Designing a minibinder for bacterial S-adenosylmethionine decarboxylase proenzyme

Target sequence: MDTRGRHLLVEYHGCAEGLLDDLAAVEALMNRAAVAANTTVVASVFHPFQPQGVSGVVVIEESHLSIHTWPEYGYAAVDFYTCGQGIPEEAHAVLREGLGAERAEVMTIDRGLALRGRGCRVRAHVAEGSDGTVSYREPAPSESAPRPAARGEAAP

Starting binder: NDFEEAYRQILRQLERAIRNLKRALRSTDDEEEKELIRKAIAYLERKYQKELEEFEEEKEAAQ

In silico complex, binder last:
């Protein structure tokens, strides 16, 4: 595939209790995910919020992996962008297992020269169930999906 | 329109990441952590600008 990169947007639901507020565990898991994706970390930062929740970013040259967690909902949002030999699906596999997610919604966005000069497009949007079930989601607004309000922020 | 949805999702996620890191920057007193957060924000803001420019170019090309 002649592409400039690939972007994976994943929403994990039903994550293991206690894990999403454990800064060290989240950091370790994200580092393992980056390694599994065949990437070399340049820098990273992970920050815990009050009363709970973690945000983290791993910078990989001109790529990145980020996570934001909402322990009160068992929910984590992850994005993985790579432009090179990175394999974001491997990071997803590590994170899904490590977070103990019961289900995940995965949007794959491709970027590349073969897209008739359009820059990027959604390749797939799938829902993954805990029993190994995979179903293809209709293109629904992701804004309408259950998404917790930002916590630890003054606004809203 | 598939390319518009893709860019809007990418931009939304970058905005979320930047917003959360700016909150983190305000909530920490650790100077080493602040420096790491500033670098991550700078990376994400550069990426955001590149994505926004590409999106605007694609919209004009589609007119």
């Amino acid at each position: 595939m002649d592409t400039r990169g690939r972007h994976l947007l994943v929403e994990y639901h039903g994550c293991a209790e206690g894990l999403l507020d454990d800064l060290a565990a989240v950091e370790a898991l994200m580092n393992r995910a980056a390694v599994a994706a065949n990437t070399t970390v340049v820098a990273s930062v992970f920050h815990p919020f009050q009363p709970q929740g973690v945000s983290g970013v791993v910078v990989i040259e001109e790529s990145h992996l980020s996570i934001h967690t909402w322990p009160e909902y068992g929910y984590a949002a992850v994005d993985f962008y790579t432009c090179g030999q990175g394999i974001p699906e491997e990071a997803h596999a590590v994170l899904r297992e490590g977070l103990g997610a019961e289900r995940a919604e995965v949007m794959t966005i491709d970027r590349g020269l073969a897209l008739r000069g359009r820059g990027c497009r959604v390749r797939a949007h799938v829902a993954e169930g805990s029993d190994g079930t995979v179903s293809y989601r209709e293109p629904a607004p992701s804004e309408s999906a259950p998404r917790p309000a930002a916590r630890g922020e003054a606004a809203p | 329109n598939d390319f518009e949805e893709a860019y809007r999702q990418i931009l939304r996620q970058l905005e979320r990441a930047i917003r959360n890191l700016k909150r983190a920057l305000r909530s920490t007193d650790d100077e080493e952590e602040k420096e790491l957060i500033r670098k991550a924000i700078a990376y994400l803001e550069r990426k955001y600008q590149k994505e926004l420019e590409e999106f605007e170019e694609e919209k004009e090309a589609a007119q």

All structures and effects on binding described here are computed predictions, not measurements.

1. What do Y7I and N20R do to the starting design, our first baseline? Prediction: they destabilize the complex and are dropped. In the binder's first helix, Ile7 still rests against target Cys120. Arg20 reaches target Phe49, Trp70 and nearby backbone, but loses Asn20's hydrogen bond to target His68. The added contacts bring no net benefit, and either change could be responsible.

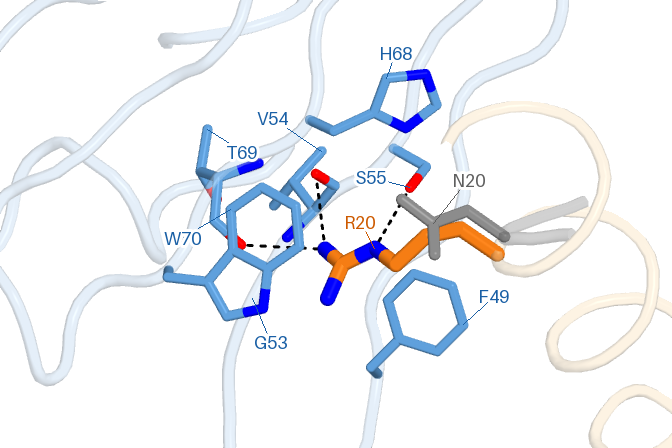
N20R near target Phe49, Ser55, His68 and Trp70, with the old side chain gray, the new one orange and target residues blue. Throughout, dashed lines are the polar contacts of just the one model drawn; only those that persist from model to model count as bonds in the text.

2. How about E5R with A17S? Prediction: the pair strongly stabilizes the complex and becomes the baseline. Arg5 stays against target Val122 and adds a hydrogen bond to target His125. Where Ala17 only grazed target His68, the serine hydroxyl now hydrogen-bonds to it. Both plausibly help by adding a polar contact without giving anything up.

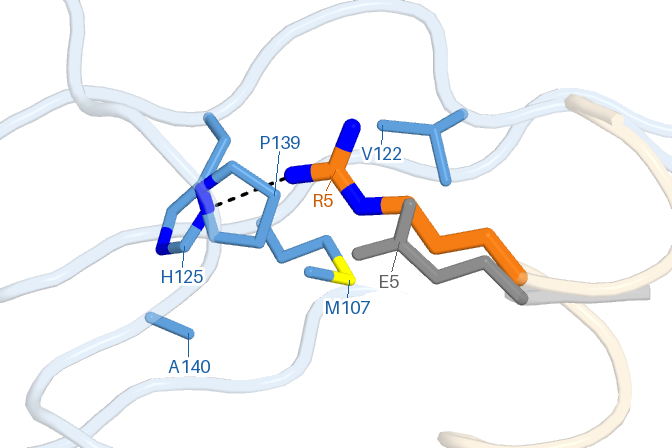
E5R with target Met107, Val122 and His125.

3. What follows from Y7F and N20P? Prediction: the complex is greatly destabilized, so neither is kept. The variant cannot be placed reliably, leaving its contacts unknown. Proline is the likelier cause, since it disrupts helices and cannot reproduce Asn20's hydrogen bonds to target Ser55 and His68.

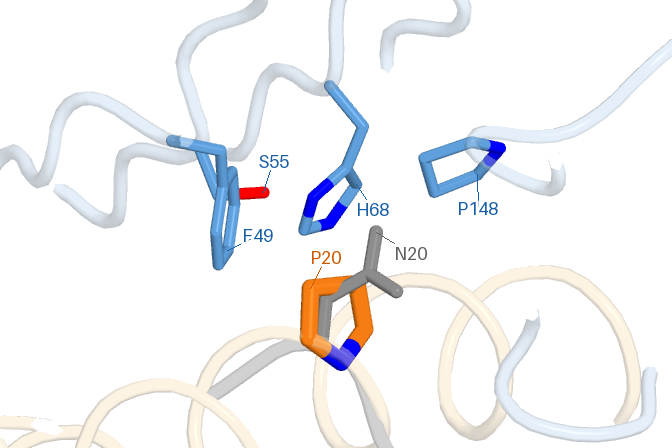
N20P laid onto the earlier design's pose, beside target Phe49, Ser55 and His68.

4. What if A24E is paired with S27G? Prediction: this sharply destabilizes the complex, and the baseline stands. Binder Ala24 normally nestles against target His47 and Phe49, while Ser27 hydrogen-bonds to that histidine. No dependable arrangement emerges for the variant, but glutamate may crowd the spot, and glycine removes a hydroxyl and may loosen the helix.

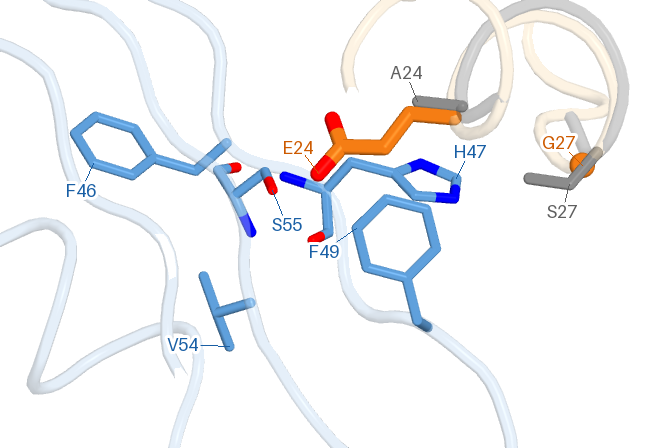
A24E and S27G laid onto the earlier design's pose, near target His47 and Phe49.

5. Do Y43F and E51D in the second helix matter? Prediction: stability is about the same, and neither is adopted. Phe43 stays against target Val59 and His64 without tyrosine's hydrogen bonds. The shorter Asp51 keeps the salt bridge to target Arg111 but loses a hydrogen bond to target Tyr81, and binder Glu54's bridge to Arg111 also disappears.

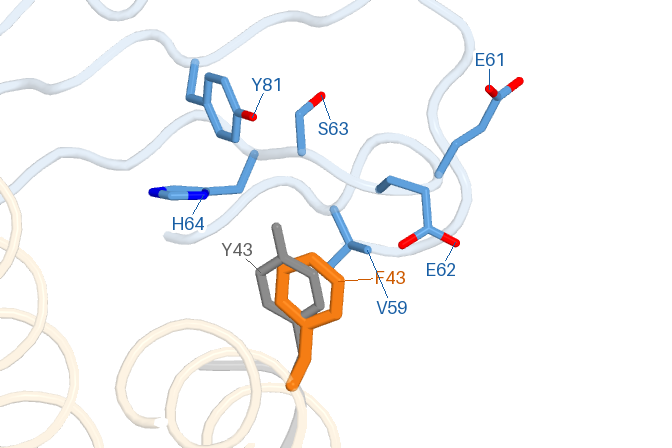
Y43F among target Val59, Ser63 and His64.

6. And Y43F together with E33H? Prediction: the combination stabilizes the complex, giving a new baseline. His33 preserves glutamate's hydrogen bond to target His47 and also lays its ring against that residue. Phe43 retains contact with target Val59 and His64. Since Y43F was part of a neutral pair in trial 5, His33 is the likelier contributor, though it is not tested alone.

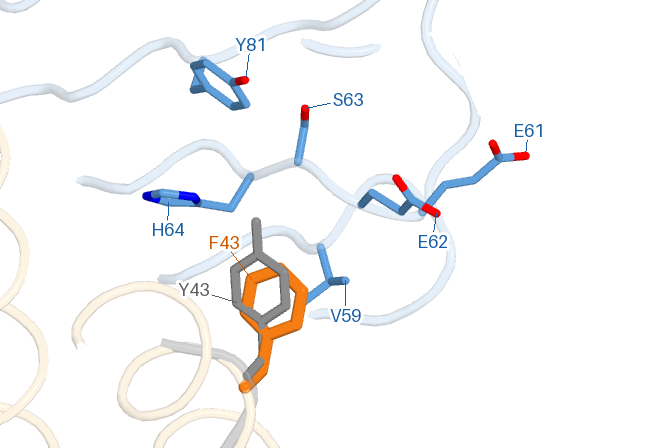
Y43F beside target Val59, His64 and Tyr81.

7. Where do A24E and F43Y lead? Prediction: to a severely destabilized complex, so both are discarded. The variant's position on the target is uncertain. Tyr43 was accommodated in earlier baselines, so suspicion again falls on putting a long, charged glutamate where Ala24 meets target His47 and Phe49.

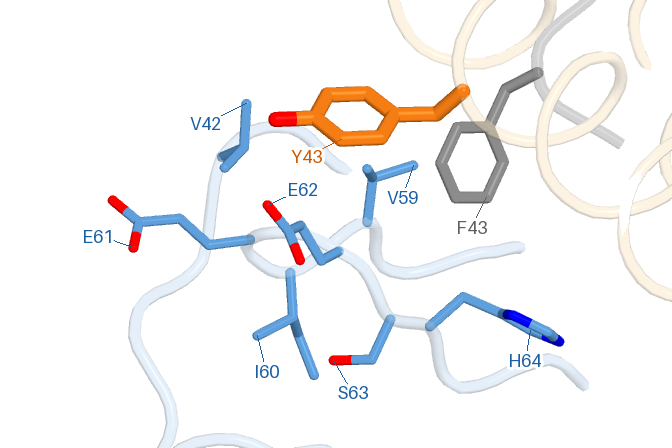
F43Y with target Val59, Ser63 and His64.

8. What is the effect of S27H and F43Q? Prediction: they destabilize the complex and are left behind. Gln43 trades the ring's contact with target Val59 and His64 for hydrogen bonds to the backbone of target Glu61 and Ser63. His27 only skims target His47, to which Ser27 was hydrogen-bonded, and binder His33 loses its hold there too. Either site could account for the setback.

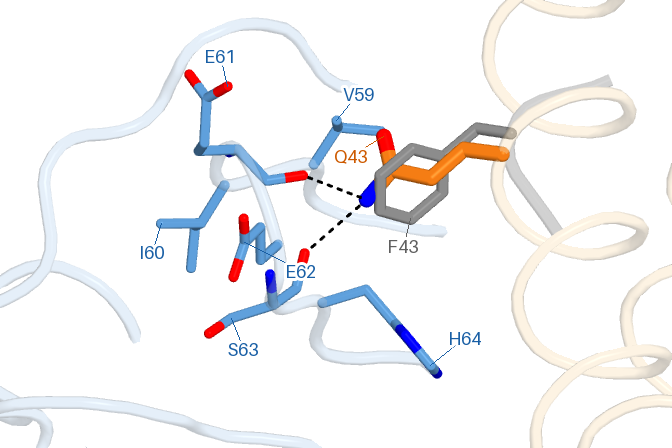
F43Q near target Val59, Glu61, Ser63 and His64.

9. How do I37V and E54R fare? Prediction: they make little difference, and the baseline stays. Binder position 37 hardly reaches target Val45 with either side chain. Arg54 replaces a salt bridge to target Arg111 with a nearby like charge, but pairs with the target's Asp2, which may compensate.

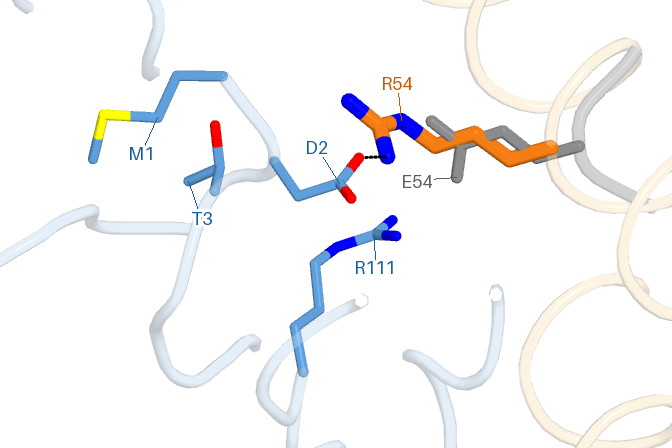
E54R with target Asp2 and Arg111.

10. What does E58Q do alone? Prediction: stability is essentially unchanged, so Glu58 remains. The neutral amide gives up a salt bridge to target Arg118 and shifts its backbone hydrogen bond from target Gly119 to Cys120. Binder Glu57 takes over the pairing with Arg118, perhaps covering the loss.

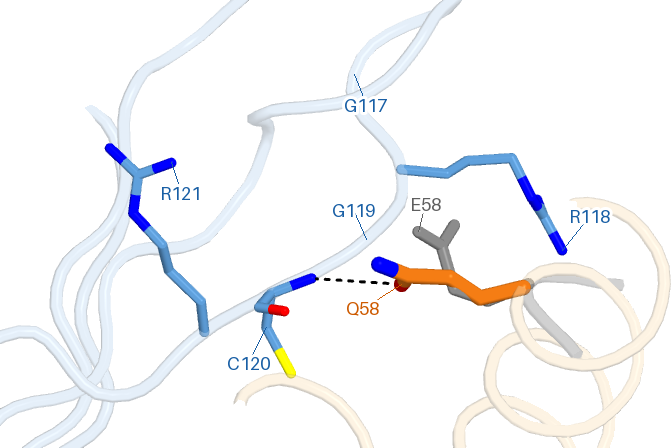
E58Q alongside target Arg118, Gly119 and Cys120.

11. What if S27K joins E58Q? Prediction: the complex is neither stabilized nor destabilized appreciably, and the pair is set aside. Gln58 again hydrogen-bonds to the backbone of target Cys120, while Lys27 finds no lasting partner. Ser27's hydrogen bond to target His47 therefore looks dispensable here, although small contact gains elsewhere may mask its value.

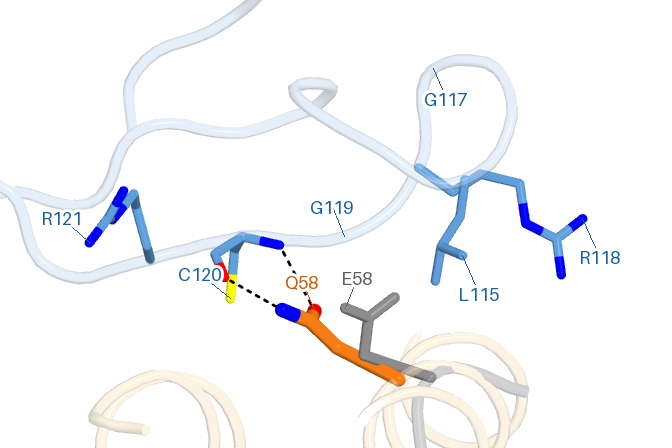
E58Q with target Arg118, Cys120 and Arg121.

12. How does the complex respond to S17I and N20S? Prediction: it is destabilized, and the baseline holds. Ile17 touches target His68 but cannot hydrogen-bond through its side chain. The short Ser20 still bonds to target Ser55 but no longer reaches His68. Together they suggest that this histidine prefers polar partners.

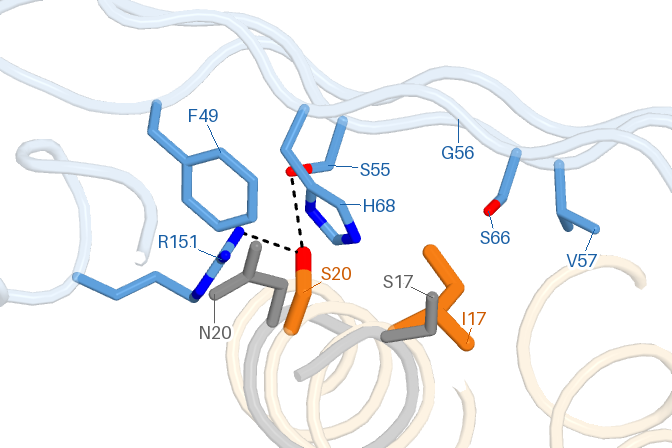
N20S and S17I near target Ser55, Val57 and His68.

13. Does K47Q shift the balance? Prediction: stability scarcely moves, and Lys47 is retained. The lysine lies against target His64 and hydrogen-bonds to the backbone of target Glu62, whereas glutamine merely brushes Glu62. Those lysine contacts apparently contribute little.

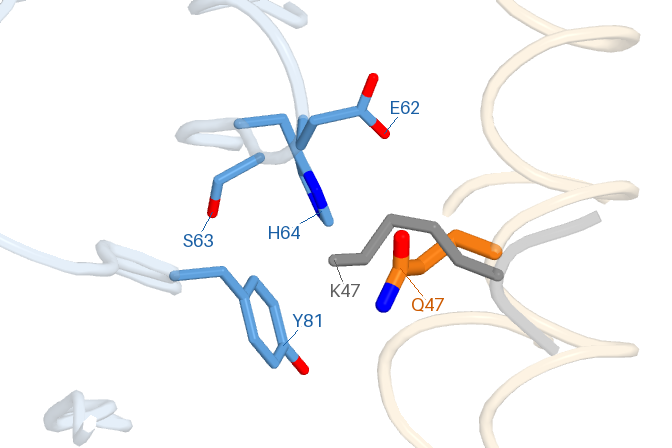
K47Q beside target Glu62, Ser63 and His64.

14. What about N20H by itself? Prediction: it stabilizes the complex and enters the baseline. His20 keeps the hydrogen bond to target Ser55 and, though no longer bonded to target His68, lies against both that residue and target Trp70. A ring that can also hydrogen-bond seems well suited to this aromatic patch, with binder Ser17 still supplying a polar partner for His68. Meanwhile, binder Lys47 moves its hydrogen bond to target His64.

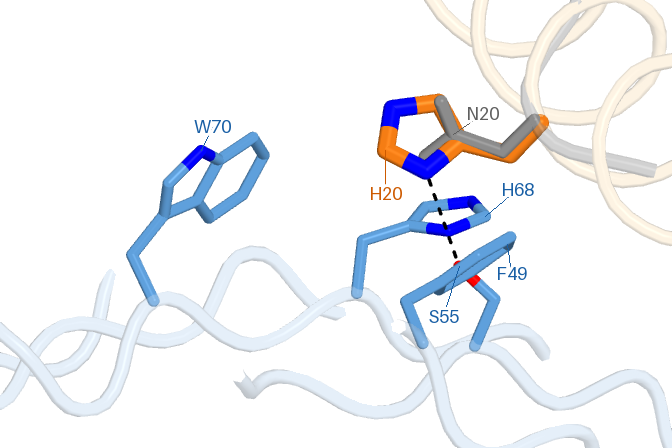
N20H among target Phe49, Ser55, His68 and Trp70.

15. What comes of Q9L and E58D? Prediction: a complex about as stable as before, so the baseline is unchanged. Leu9 keeps glutamine's contact with target Met107 but not with the target's own Leu9. The shorter Asp58 falls away from target Arg118. Neither lost contact appears decisive.

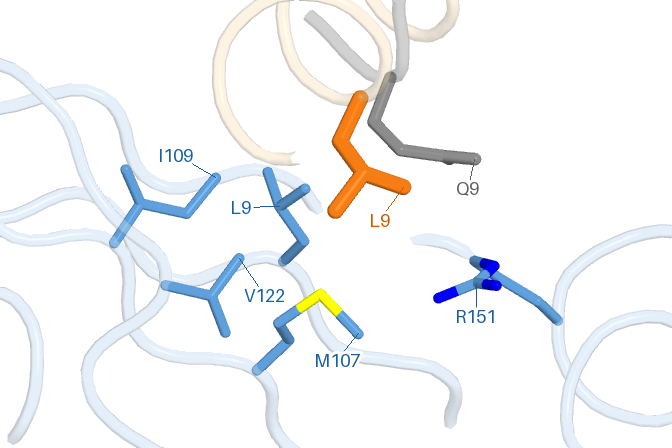
Q9L with target Leu9, Met107 and Ile109.

16. How do F3K and Y7L play out? Prediction: the changes destabilize the complex and are not kept. Both remove aromatic rings near target Cys120, which Leu7 still touches and Lys3 only grazes. Binder Ala6 also slips off Cys120, and binder Gln9 off target Leu9. The rings may help seat this end of the helix, but their roles cannot be separated.

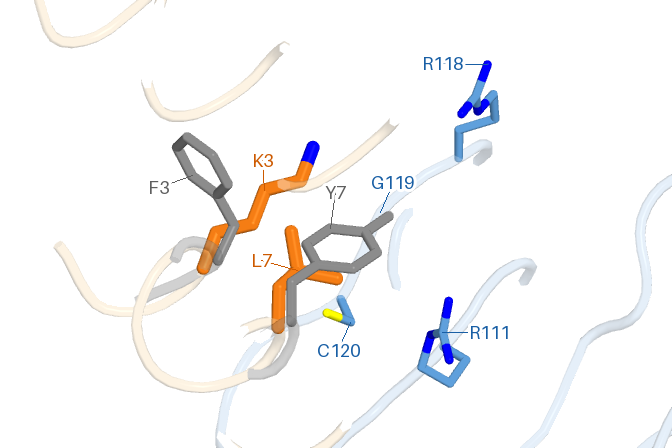
Y7L and F3K near target Arg118, Gly119 and Cys120.

17. What happens with L14R? Prediction: this single change strongly destabilizes the complex, so Leu14 stays. Leucine makes only glancing contact with target His64. Arginine hydrogen-bonds to it and forms a salt bridge with target Asp79, but also approaches the positive target Arg111, while binder Lys47 loses contact with His64. Repulsion and the cost of burying a bulky charge probably outweigh the new bonds.

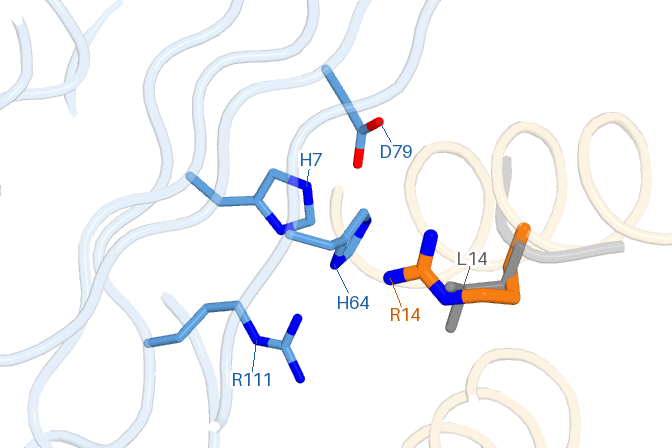
L14R among target His7, His64, Asp79 and Arg111.

18. What do Y7E and K47S bring? Prediction: a large destabilization, and both are rejected. Glu7 still meets target Cys120, Ser47 lets go of target His64, and binder Arg5 leaves target Val122. Because K47Q was tolerated, replacing the ring at position 7 with a charge is the more likely cause, though the contacts alone do not explain so large an effect.

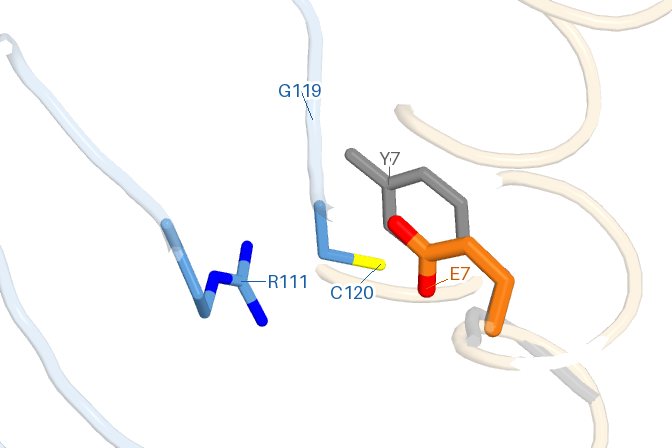
Y7E with target Arg111, Gly119 and Cys120.

19. How do D2N and K47A compare with the baseline? Prediction: stability is roughly level, and neither is carried forward. Binder Asn2 settles against target Arg121 and Val122, which aspartate only brushed, and hydrogen-bonds to the Val122 backbone. Ala47 loses lysine's hold on target His64. The effects may cancel, or both may be small.

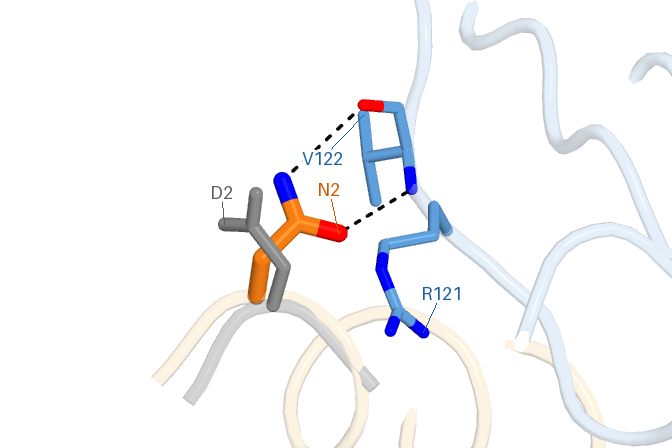
D2N beside target Arg121 and Val122.

The best design carries E5R, A17S, N20H, E33H and Y43F. Together they are predicted to stabilize the complex greatly relative to the start, with a confidently modelled interface.

Final binder: NDFERAYRQILRQLERSIRHLKRALRSTDDEEHKELIRKAIAFLERKYQKELEEFEEEKEAAQ

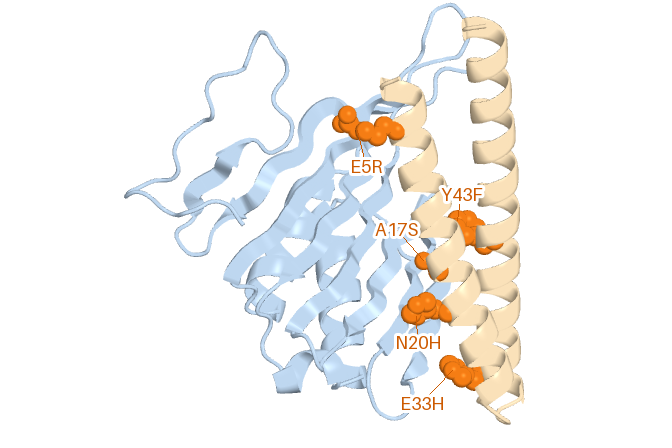
The whole final complex, with the target pale blue, the binder pale orange and side chains that differ from the start as orange spheres.

So what does this target want? The predictions favor compact hydrogen-bonding side chains facing target Ser55, His68 and Trp70: serine at binder position 17 and histidine at 20, the only improvement isolated as a single change. Near target His47 and Phe49, they favor a small Ala24 and a His33 ring. Binder Phe43 suits target Val59 and His64 without needing a hydroxyl, while binder Arg5 and Tyr7 suit the stretch from target Cys120 to His125. Binder Glu51 and Glu54 complement target Arg111, though these positions tolerate some change, as do 9, 37, 47 and 58.

The predictions argue against arginine at binder position 14 and, on the evidence of paired changes, against proline at 20, glutamate at 24, glutamine at 43, replacing Tyr7, or leaving target His68 without a polar partner. Extra contacts alone do not ensure a better predicted complex, especially when they bring a bulky charge close to a like one.